Target, a CdiI immunity protein domain-containing protein from Pseudomonas: MKLTPELSILRSLLFTYSIENYDDPERERFIASKNINNETELADLFEKLTKPEFLSYKLEIQQWHIETLQHYLNTDENFNSVFYLLDTYFDDEITDHRQFMSVLLRCLQNYTTEATTSK

Starting binder, a nanobody (VHH): QVQLVESGGGLVQAGDSLRLSCAASGRTDSILAEGWFRQALGKEREFVAVISVVRGKTYYTDSVKGRFTISRDNAKNTVYLQMNSLKPEDTAVYYCARGVSPRRLRRGGTSPKIYWGQGTQVTVSS

Computed backbone of the complex, before any changes:
């Protein structure tokens, strides 16, 4: 069964960074230590904290996230509905939501490629 | 729990300087932002300044940029607000605040884990 693109799954994936997540001072300080408007630092953050959760999903769900990002990045979507409800430990305001999501897409695609070649 | 105690308020003349202090006691594990707010008579409390705990970045409301400086002394667990070139419109009760992130604190967030001091009066006469 093919899942249709859905922005809400992105908010769920990014819950890792939420102030409503369980207390973990080390994780919280790590999140706050990164400049999320720098693509390399943002990718490092995703590698440490998003990658393990993403790869724990079934392959169909992993692909659903990638297809959702690809779909909406091919429109003029600004992702406000994702970020409006998401209070995070980020030290900076996100200056470009689409750039943030483009980095996320690149990272998720790389993670799936790594996983298939490591079998 | 975190307890916050402000000091340094008073009556001054326009053009004078004051330095506010806010000492904290208690647990600070998930406190990553410290800041100052103010409330003038008959108005809502407004954001003044915040400093991030991890990276030390500062943010100010426009009306105080260039005049006010927020800083922190980690050894004393104390945050300061240096207020220069004071104007009558700076008259307010100043509150220190601590919260889980600079973004939450700047937005005046309504969620739990924002801790407030009791406030200190600053009065600037013309």

The target site combines helical residues P25, E28, R29, A32 and S33 with loop residues I19, D23, K34, N35 and the stretch from D87 to E93. Numbering is sequential along each chain rather than by an antibody scheme, and every edit is to the binder. All structures, gains, losses and ties here are computed estimates, not measurements. The starting design has no reliable modelled position on the target.

## Step 1: position 29

How would D29->S change the binder's engagement with the target?

Result: Predicted engagement stays about the same. The edit removes a negative charge from CDR1, but neither version docks convincingly, so there are no contacts to compare. The starting design stays.

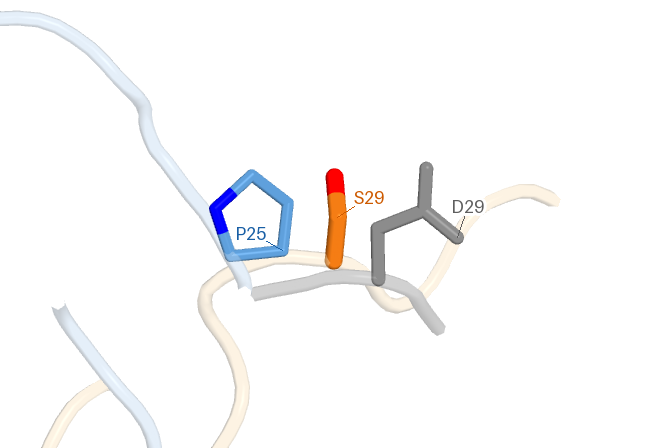
D29->S beside target P25, with the old side chain gray, the new one orange and target residues blue. The close-ups each come from a single predicted structure, whose polar contacts are dashed; only those that persist from model to model count as bonds in the text.

## Step 2: positions 55 and 101

Does the variant with R55->N and S101->F represent an improvement in binding?

Result: No, a predicted regression. CDR2 loses a positive charge and CDR3 gains an aromatic ring. With both placements uncertain, contacts cannot explain the decline, and the edits are dropped.

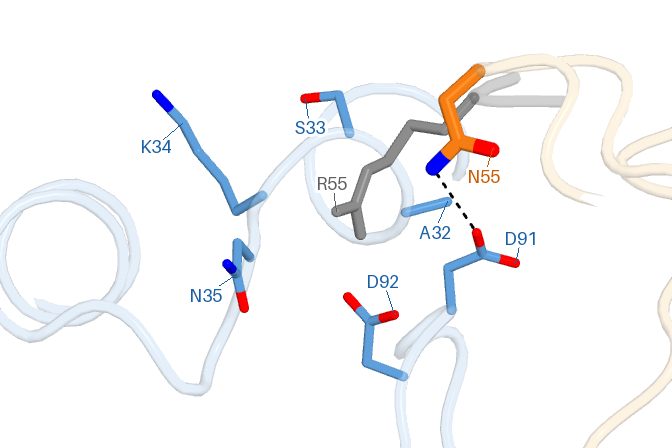
R55->N with target A32 to N35, D91 and D92.

## Step 3: positions 100, 103 and 113

Could V100->Y, R103->H and K113->L give the binder a tighter hold?

Result: Yes, a far tighter predicted hold, and a well-defined complex appears. All three edits lie in CDR3. The binder's Y100 packs against target I19, Y22 and Y89, its H103 against target E93, and its L113 against target I19. Tyrosine's broad ring plausibly suits these nonpolar and aromatic neighbours, though this step cannot divide the credit. This becomes the best design so far.

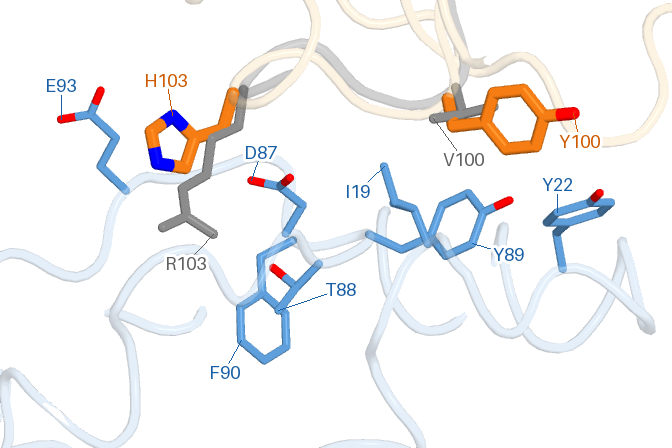
R103->H and V100->Y with target I19, Y22, D87 to F90 and E93.

## Step 4: positions 30 and 55

How would S30->M and R55->M change engagement?

Result: Predicted engagement weakens greatly, and the docking becomes uncertain. In the best design so far, S30 hydrogen-bonds to target E28 and, through backbone, to target Y89. The binder's R55 lies against target S33 and D91 and forms a salt bridge with D92. Methionine supplies neither a hydroxyl nor a charge, so either loss could matter. Neither edit is kept.

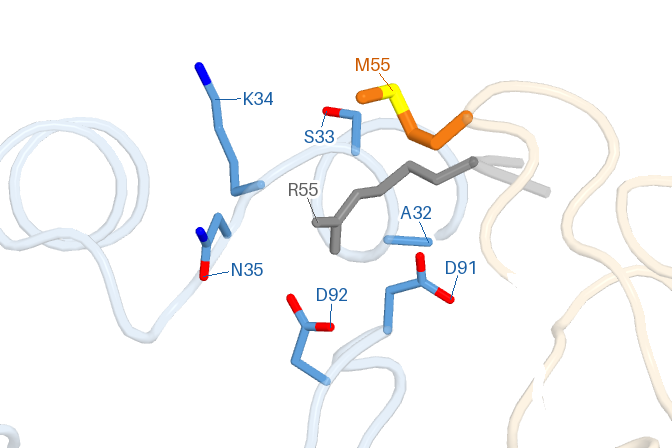
R55->M with target A32 to N35, D91 and D92.

## Step 5: position 32

Is the L32->W variant an improvement in binding?

Result: No, a large predicted regression, with no dependable placement. The binder's L32, in CDR1, nestles against target E28, R29 and Y89. Tryptophan's double ring is probably too bulky for that space, and leucine stays.

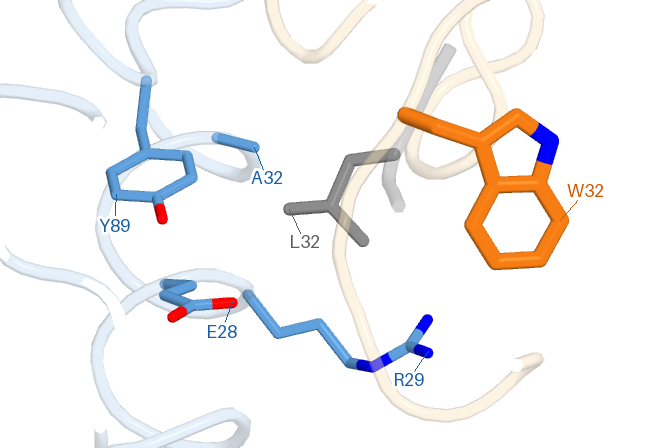
L32->W with target E28, R29, A32 and Y89.

## Step 6: positions 54, 101 and 102

Could V54->T, S101->N and P102->L tighten the hold?

Result: No, the modelled hold is far looser and the complex ill-defined. Before the edits, the binder's V54 packs on target R29, A32 and S33, its S101 hydrogen-bonds to the backbone of target T88, and its P102 rests on target D91. Threonine adds polarity to a packing contact, and losing proline may loosen CDR3, but no single cause is isolated. The set is discarded.

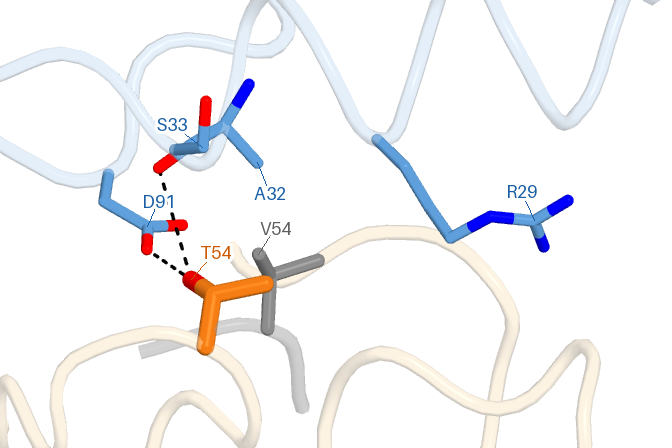
V54->T with target R29, A32, S33 and D91.

## Step 7: positions 53, 55 and 113

How would V53->L, R55->M and L113->T alter engagement?

Result: It weakens sharply in the prediction, leaving no trustworthy pose. The binder's V53 only grazes target R29, whereas its L113 packs on target I19 and its R55 pairs with target D92. Losing that charge pair is a suspect shared with step 4, although other edits accompany it both times. None is carried forward.

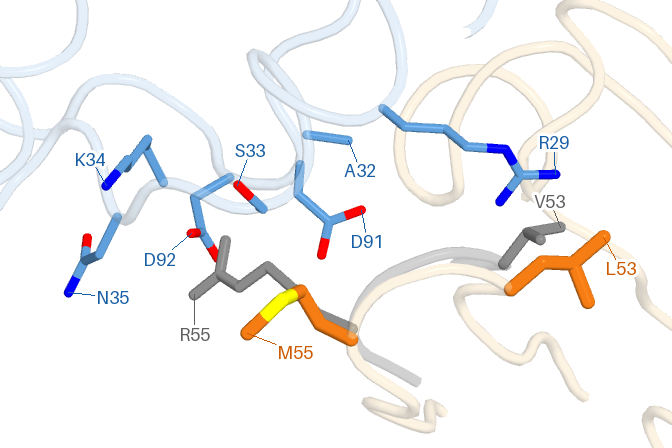
R55->M and V53->L with target R29, A32 to N35, D91 and D92.

## Step 8: position 54

Does V54->G improve binding?

Result: No, it is a large computed regression, and the binder no longer settles in a clear position. Glycine removes the side chain that CDR2 sets against target R29, A32 and S33, and makes the backbone more flexible. This lone edit suggests that valine's compact bulk matters against the helix, so V54 stays.

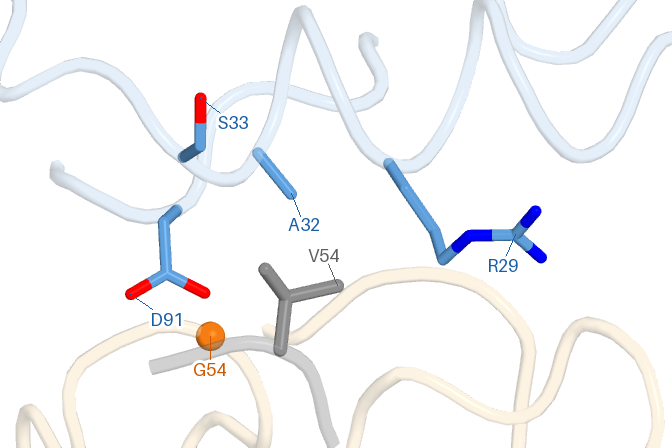
V54->G with target R29, A32, S33 and D91.

## Step 9: positions 30, 100 and 103

Could S30->G, Y100->L and H103->R give a tighter hold?

Result: No, a much looser one is predicted, without a reliable pose. The binder gives up the hydroxyl that bonds to target E28, the ring against target I19, Y22 and Y89, and the histidine on target E93. Arginine might seem a natural partner for E93, but any benefit fails to rescue this combination, which is dropped.

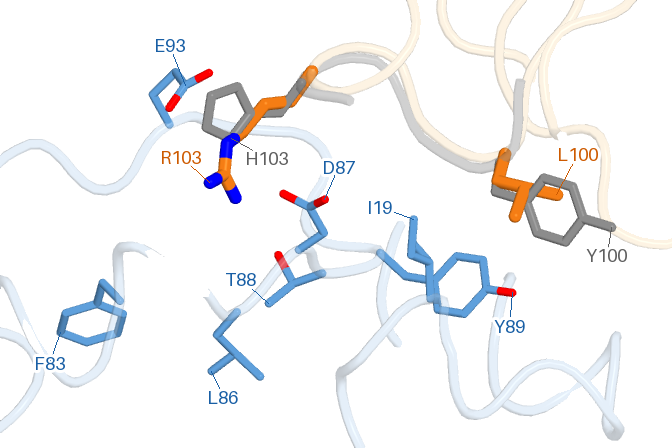
H103->R and Y100->L with target I19, F83, L86 to Y89 and E93.

## Step 10: positions 101 and 104

How would S101->W and R104->W affect engagement?

Result: Modelled engagement falls steeply, and the placement becomes doubtful. The binder's S101 bonds to the backbone of target T88, while its R104 packs on target I19 and D87 and forms a salt bridge with D87. Two large rings may crowd this loop while sacrificing those polar links. Both edits are set aside.

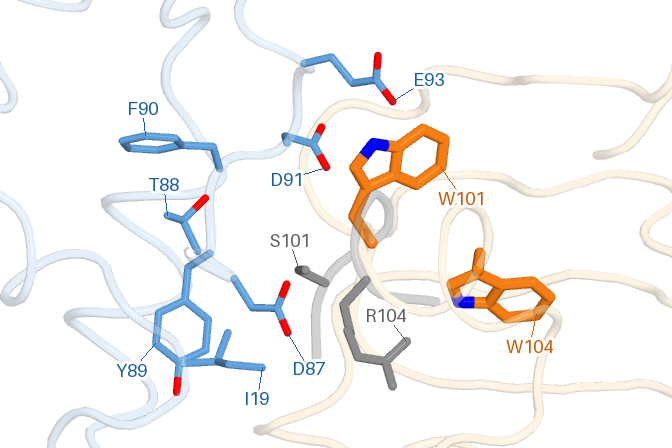
S101->W and R104->W with target I19, D87 to D91 and E93.

## Step 11: position 32

Does the L32->D variant bind better?

Result: No, a large regression is predicted, and no clear docking survives. Aspartate offers less surface than leucine for packing on target E28, R29 and Y89, and its charge is probably repelled by E28. The binder keeps L32.

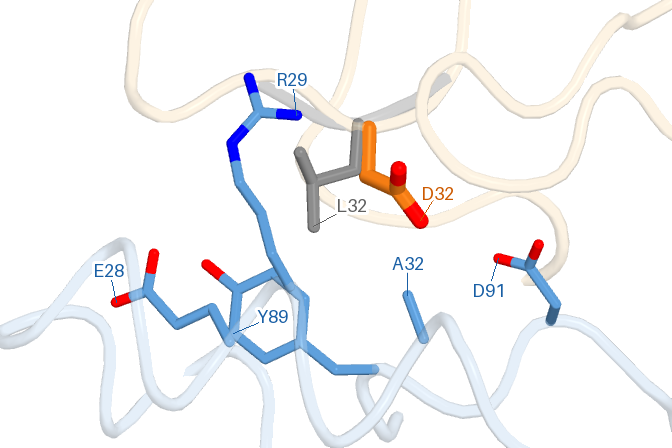
L32->D, laid onto the earlier design's pose, with target E28, R29, A32, Y89 and D91.

## Step 12: position 113

Could L113->K give the binder a tighter hold?

Result: Yes, a tighter predicted hold. Leucine simply packs on target I19, whereas lysine hydrogen-bonds to that residue's backbone and to target Y89, and forms a salt bridge with target D23. These polar links likely explain the gain.

Other contacts shift too. The binder's S30 trades its backbone hydrogen bond to target Y89 for packing, its Y100 leaves target Y22 for D87, and its L32 loses touch with target R29. This is now the best design so far. Since lysine is the original residue, the advance in step 3 can be traced to Y100, H103 or both.

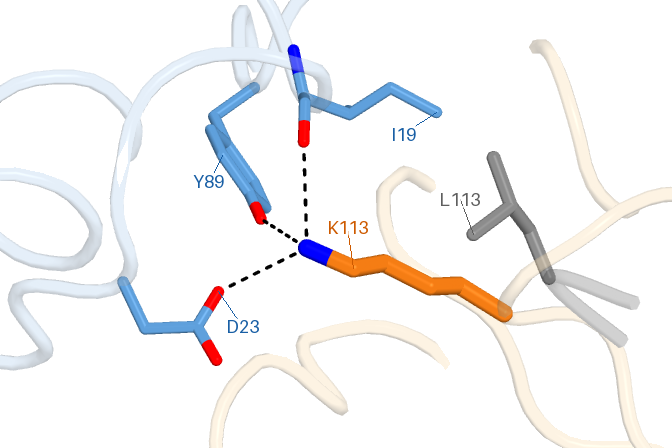
L113->K with target I19, D23 and Y89.

## Step 13: positions 32, 52 and 100

How would L32->V, S52->E and Y100->A change engagement?

Result: The prediction is far weaker engagement, with no secure placement. Valine shortens the side chain against target E28 and Y89, and alanine removes the ring against target I19, D87 and Y89. In CDR2, glutamate puts a negative charge where S52 hydrogen-bonds to the acidic target D91. Any of these could hurt, and none is retained.

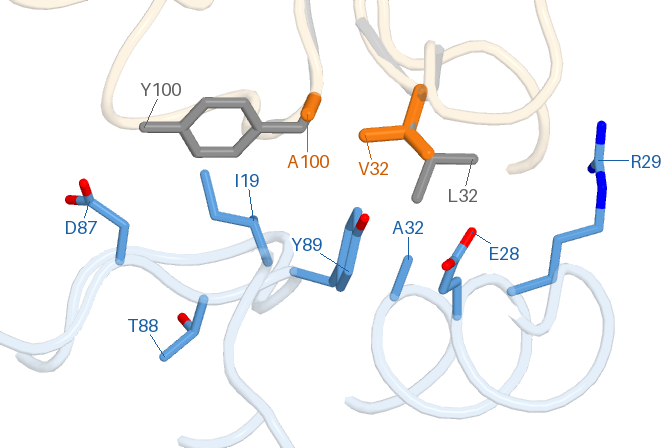
L32->V and Y100->A, laid onto the earlier design's pose, with target I19, E28, R29, A32 and D87 to Y89.

## Step 14: position 32

Does L32->H represent an improvement?

Result: No; predicted binding is neither clearly better nor worse. Histidine preserves leucine's packing on target E28 and Y89 and adds a hydrogen bond to E28, without evident gain. Taken with the tryptophan and aspartate variants, this suggests that moderate size and no negative charge matter more here than being strictly nonpolar. L32 remains.

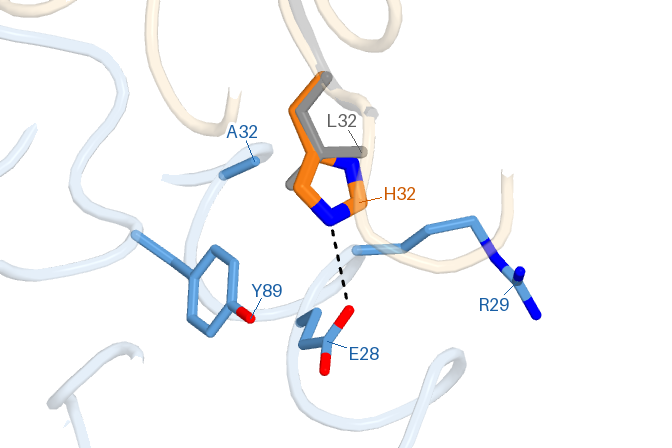
L32->H with target E28, R29, A32 and Y89.

## Step 15: positions 29, 52 and 54

Could D29->S, S52->D and V54->A tighten the hold?

Result: No, the computed hold is far looser, and the binder docks differently. Its residue 29 goes from brushing target P25 to brushing target E6 and S8. Residue 52 loses its hydrogen bond to target D91 and finds no steady partner. Residue 54 leaves target R29, A32 and S33 to pack on target Y57 and form a backbone hydrogen bond with K58. Repulsion from D91 and reduced helix packing may both disfavor the earlier pose. The edits are dropped.

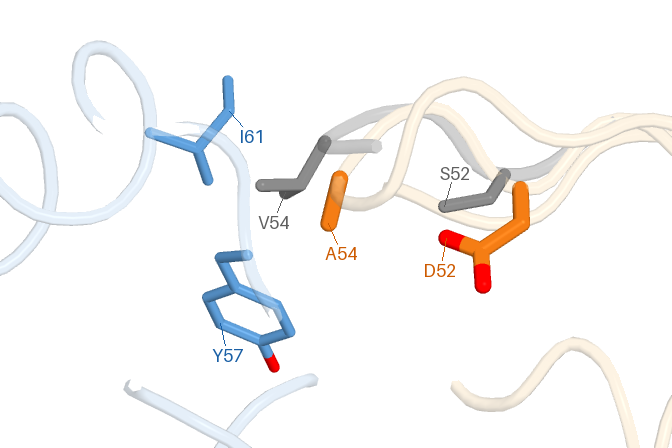
V54->A and S52->D, with the old binder laid onto the new pose, beside target Y57 and I61.

## Step 16: positions 29, 52 and 100

How would D29->E, S52->R and Y100->K change engagement?

Result: It is predicted to weaken greatly, and the pose is unresolved. The binder's D29 scarcely reaches target P25, so the other edits are likelier causes. Arginine complements target D91 in charge but may not fit in serine's space, and lysine lacks the ring that lies on target I19, D87 and Y89. The best design so far stands.

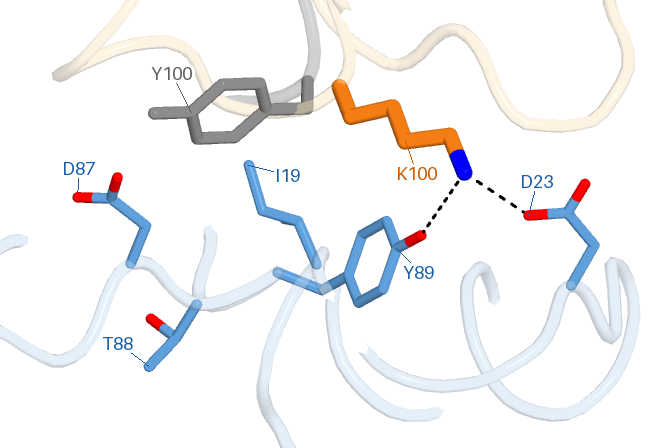
Y100->K with target I19, D23 and D87 to Y89.

## Step 17: positions 29 and 101

Does the variant with D29->S and S101->N improve binding?

Result: Yes, a predicted improvement. The binder's S29 packs on target P25, which aspartate only skims. Its S101 by now makes just glancing contact with target T88 and F90, whereas the longer asparagine hydrogen-bonds to the T88 backbone. Shedding a negative charge near an acidic surface may also help. Both edits appear in earlier variants that bring no gain, so context seems to matter, and neither can take sole credit. The pair joins the best design so far.

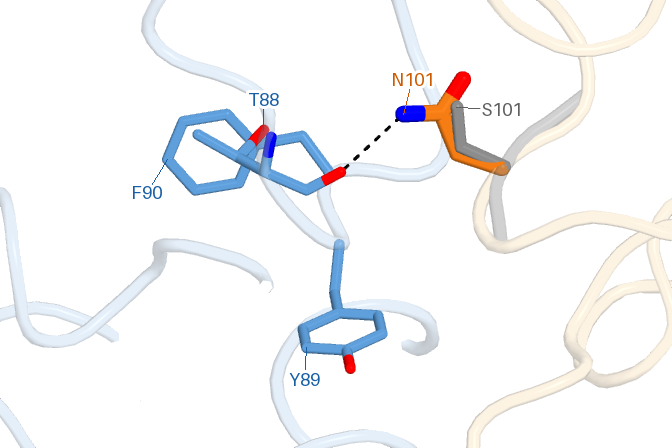
S101->N with target T88, Y89 and F90.

## Step 18: positions 30, 32 and 102

Could S30->R, L32->I and P102->E give a tighter hold?

Result: No, a far looser predicted hold. The binder's R30 forms a salt bridge with target D23, giving up serine's hydrogen bond to E28 and packing on Y89. Its I32 packs on target A32 and Y89 rather than E28 and Y89, and its E102 hardly meets target D91, on which proline rests.

Elsewhere, the binder's K57 gains a salt bridge and a hydrogen bond to the backbone at target D91, and its R107 pairs with target E93, while its K113 loses the bond to target Y89. The new salt bridges apparently cannot make up for the disturbed fit, and the edits are not kept.

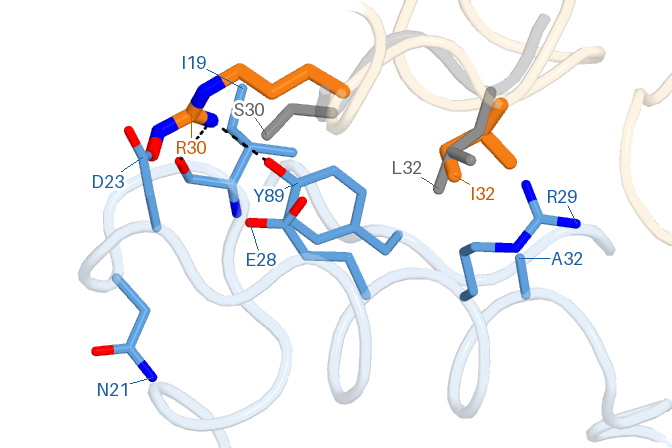
S30->R and L32->I with target I19, N21, D23, E28, R29, A32 and Y89.

## The resulting design

The overall best design comes from step 17 and differs from the start by D29->S, V100->Y, S101->N and R103->H. It is predicted to bind far better, with a confidently modelled interface.

Final sequence: QVQLVESGGGLVQAGDSLRLSCAASGRTSSILAEGWFRQALGKEREFVAVISVVRGKTYYTDSVKGRFTISRDNAKNTVYLQMNSLKPEDTAVYYCARGYNPHRLRRGGTSPKIYWGQGTQVTVSS

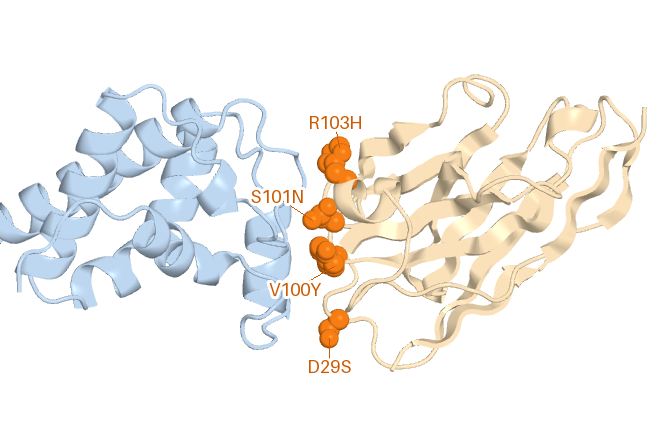
The whole final complex, with the target pale blue, the binder pale orange and side chains that differ from the start as orange spheres.

## What the target wants

In CDR3, the predictions favor Y100, packing on target I19, D87 and Y89 and hydrogen-bonding to D87, together with H103 against target D92 and E93. They also favor N101 reaching the backbone of target T88, P102 against target D91, and a positive K113 linking target I19, D23 and Y89.

In CDR1, they favor serines at 29 and 30, meeting target P25 and E28 respectively, and a medium-sized leucine or histidine at 32. In CDR2, the favored design has a small hydrogen-bonding S52 for target D91, a compact nonpolar V54 on the helix, and a positive R55 paired with target D91 and D92.

Single edits argue most directly against tryptophan or aspartate at binder position 32, glycine at 54 and leucine at 113. Combined edits suggest, less certainly, avoiding charge at 52 and the loss of S30, R55, Y100 or P102. Although the site is acidic, the predictions favor positive charge only where it fits without disturbing the surrounding packing and hydrogen bonds.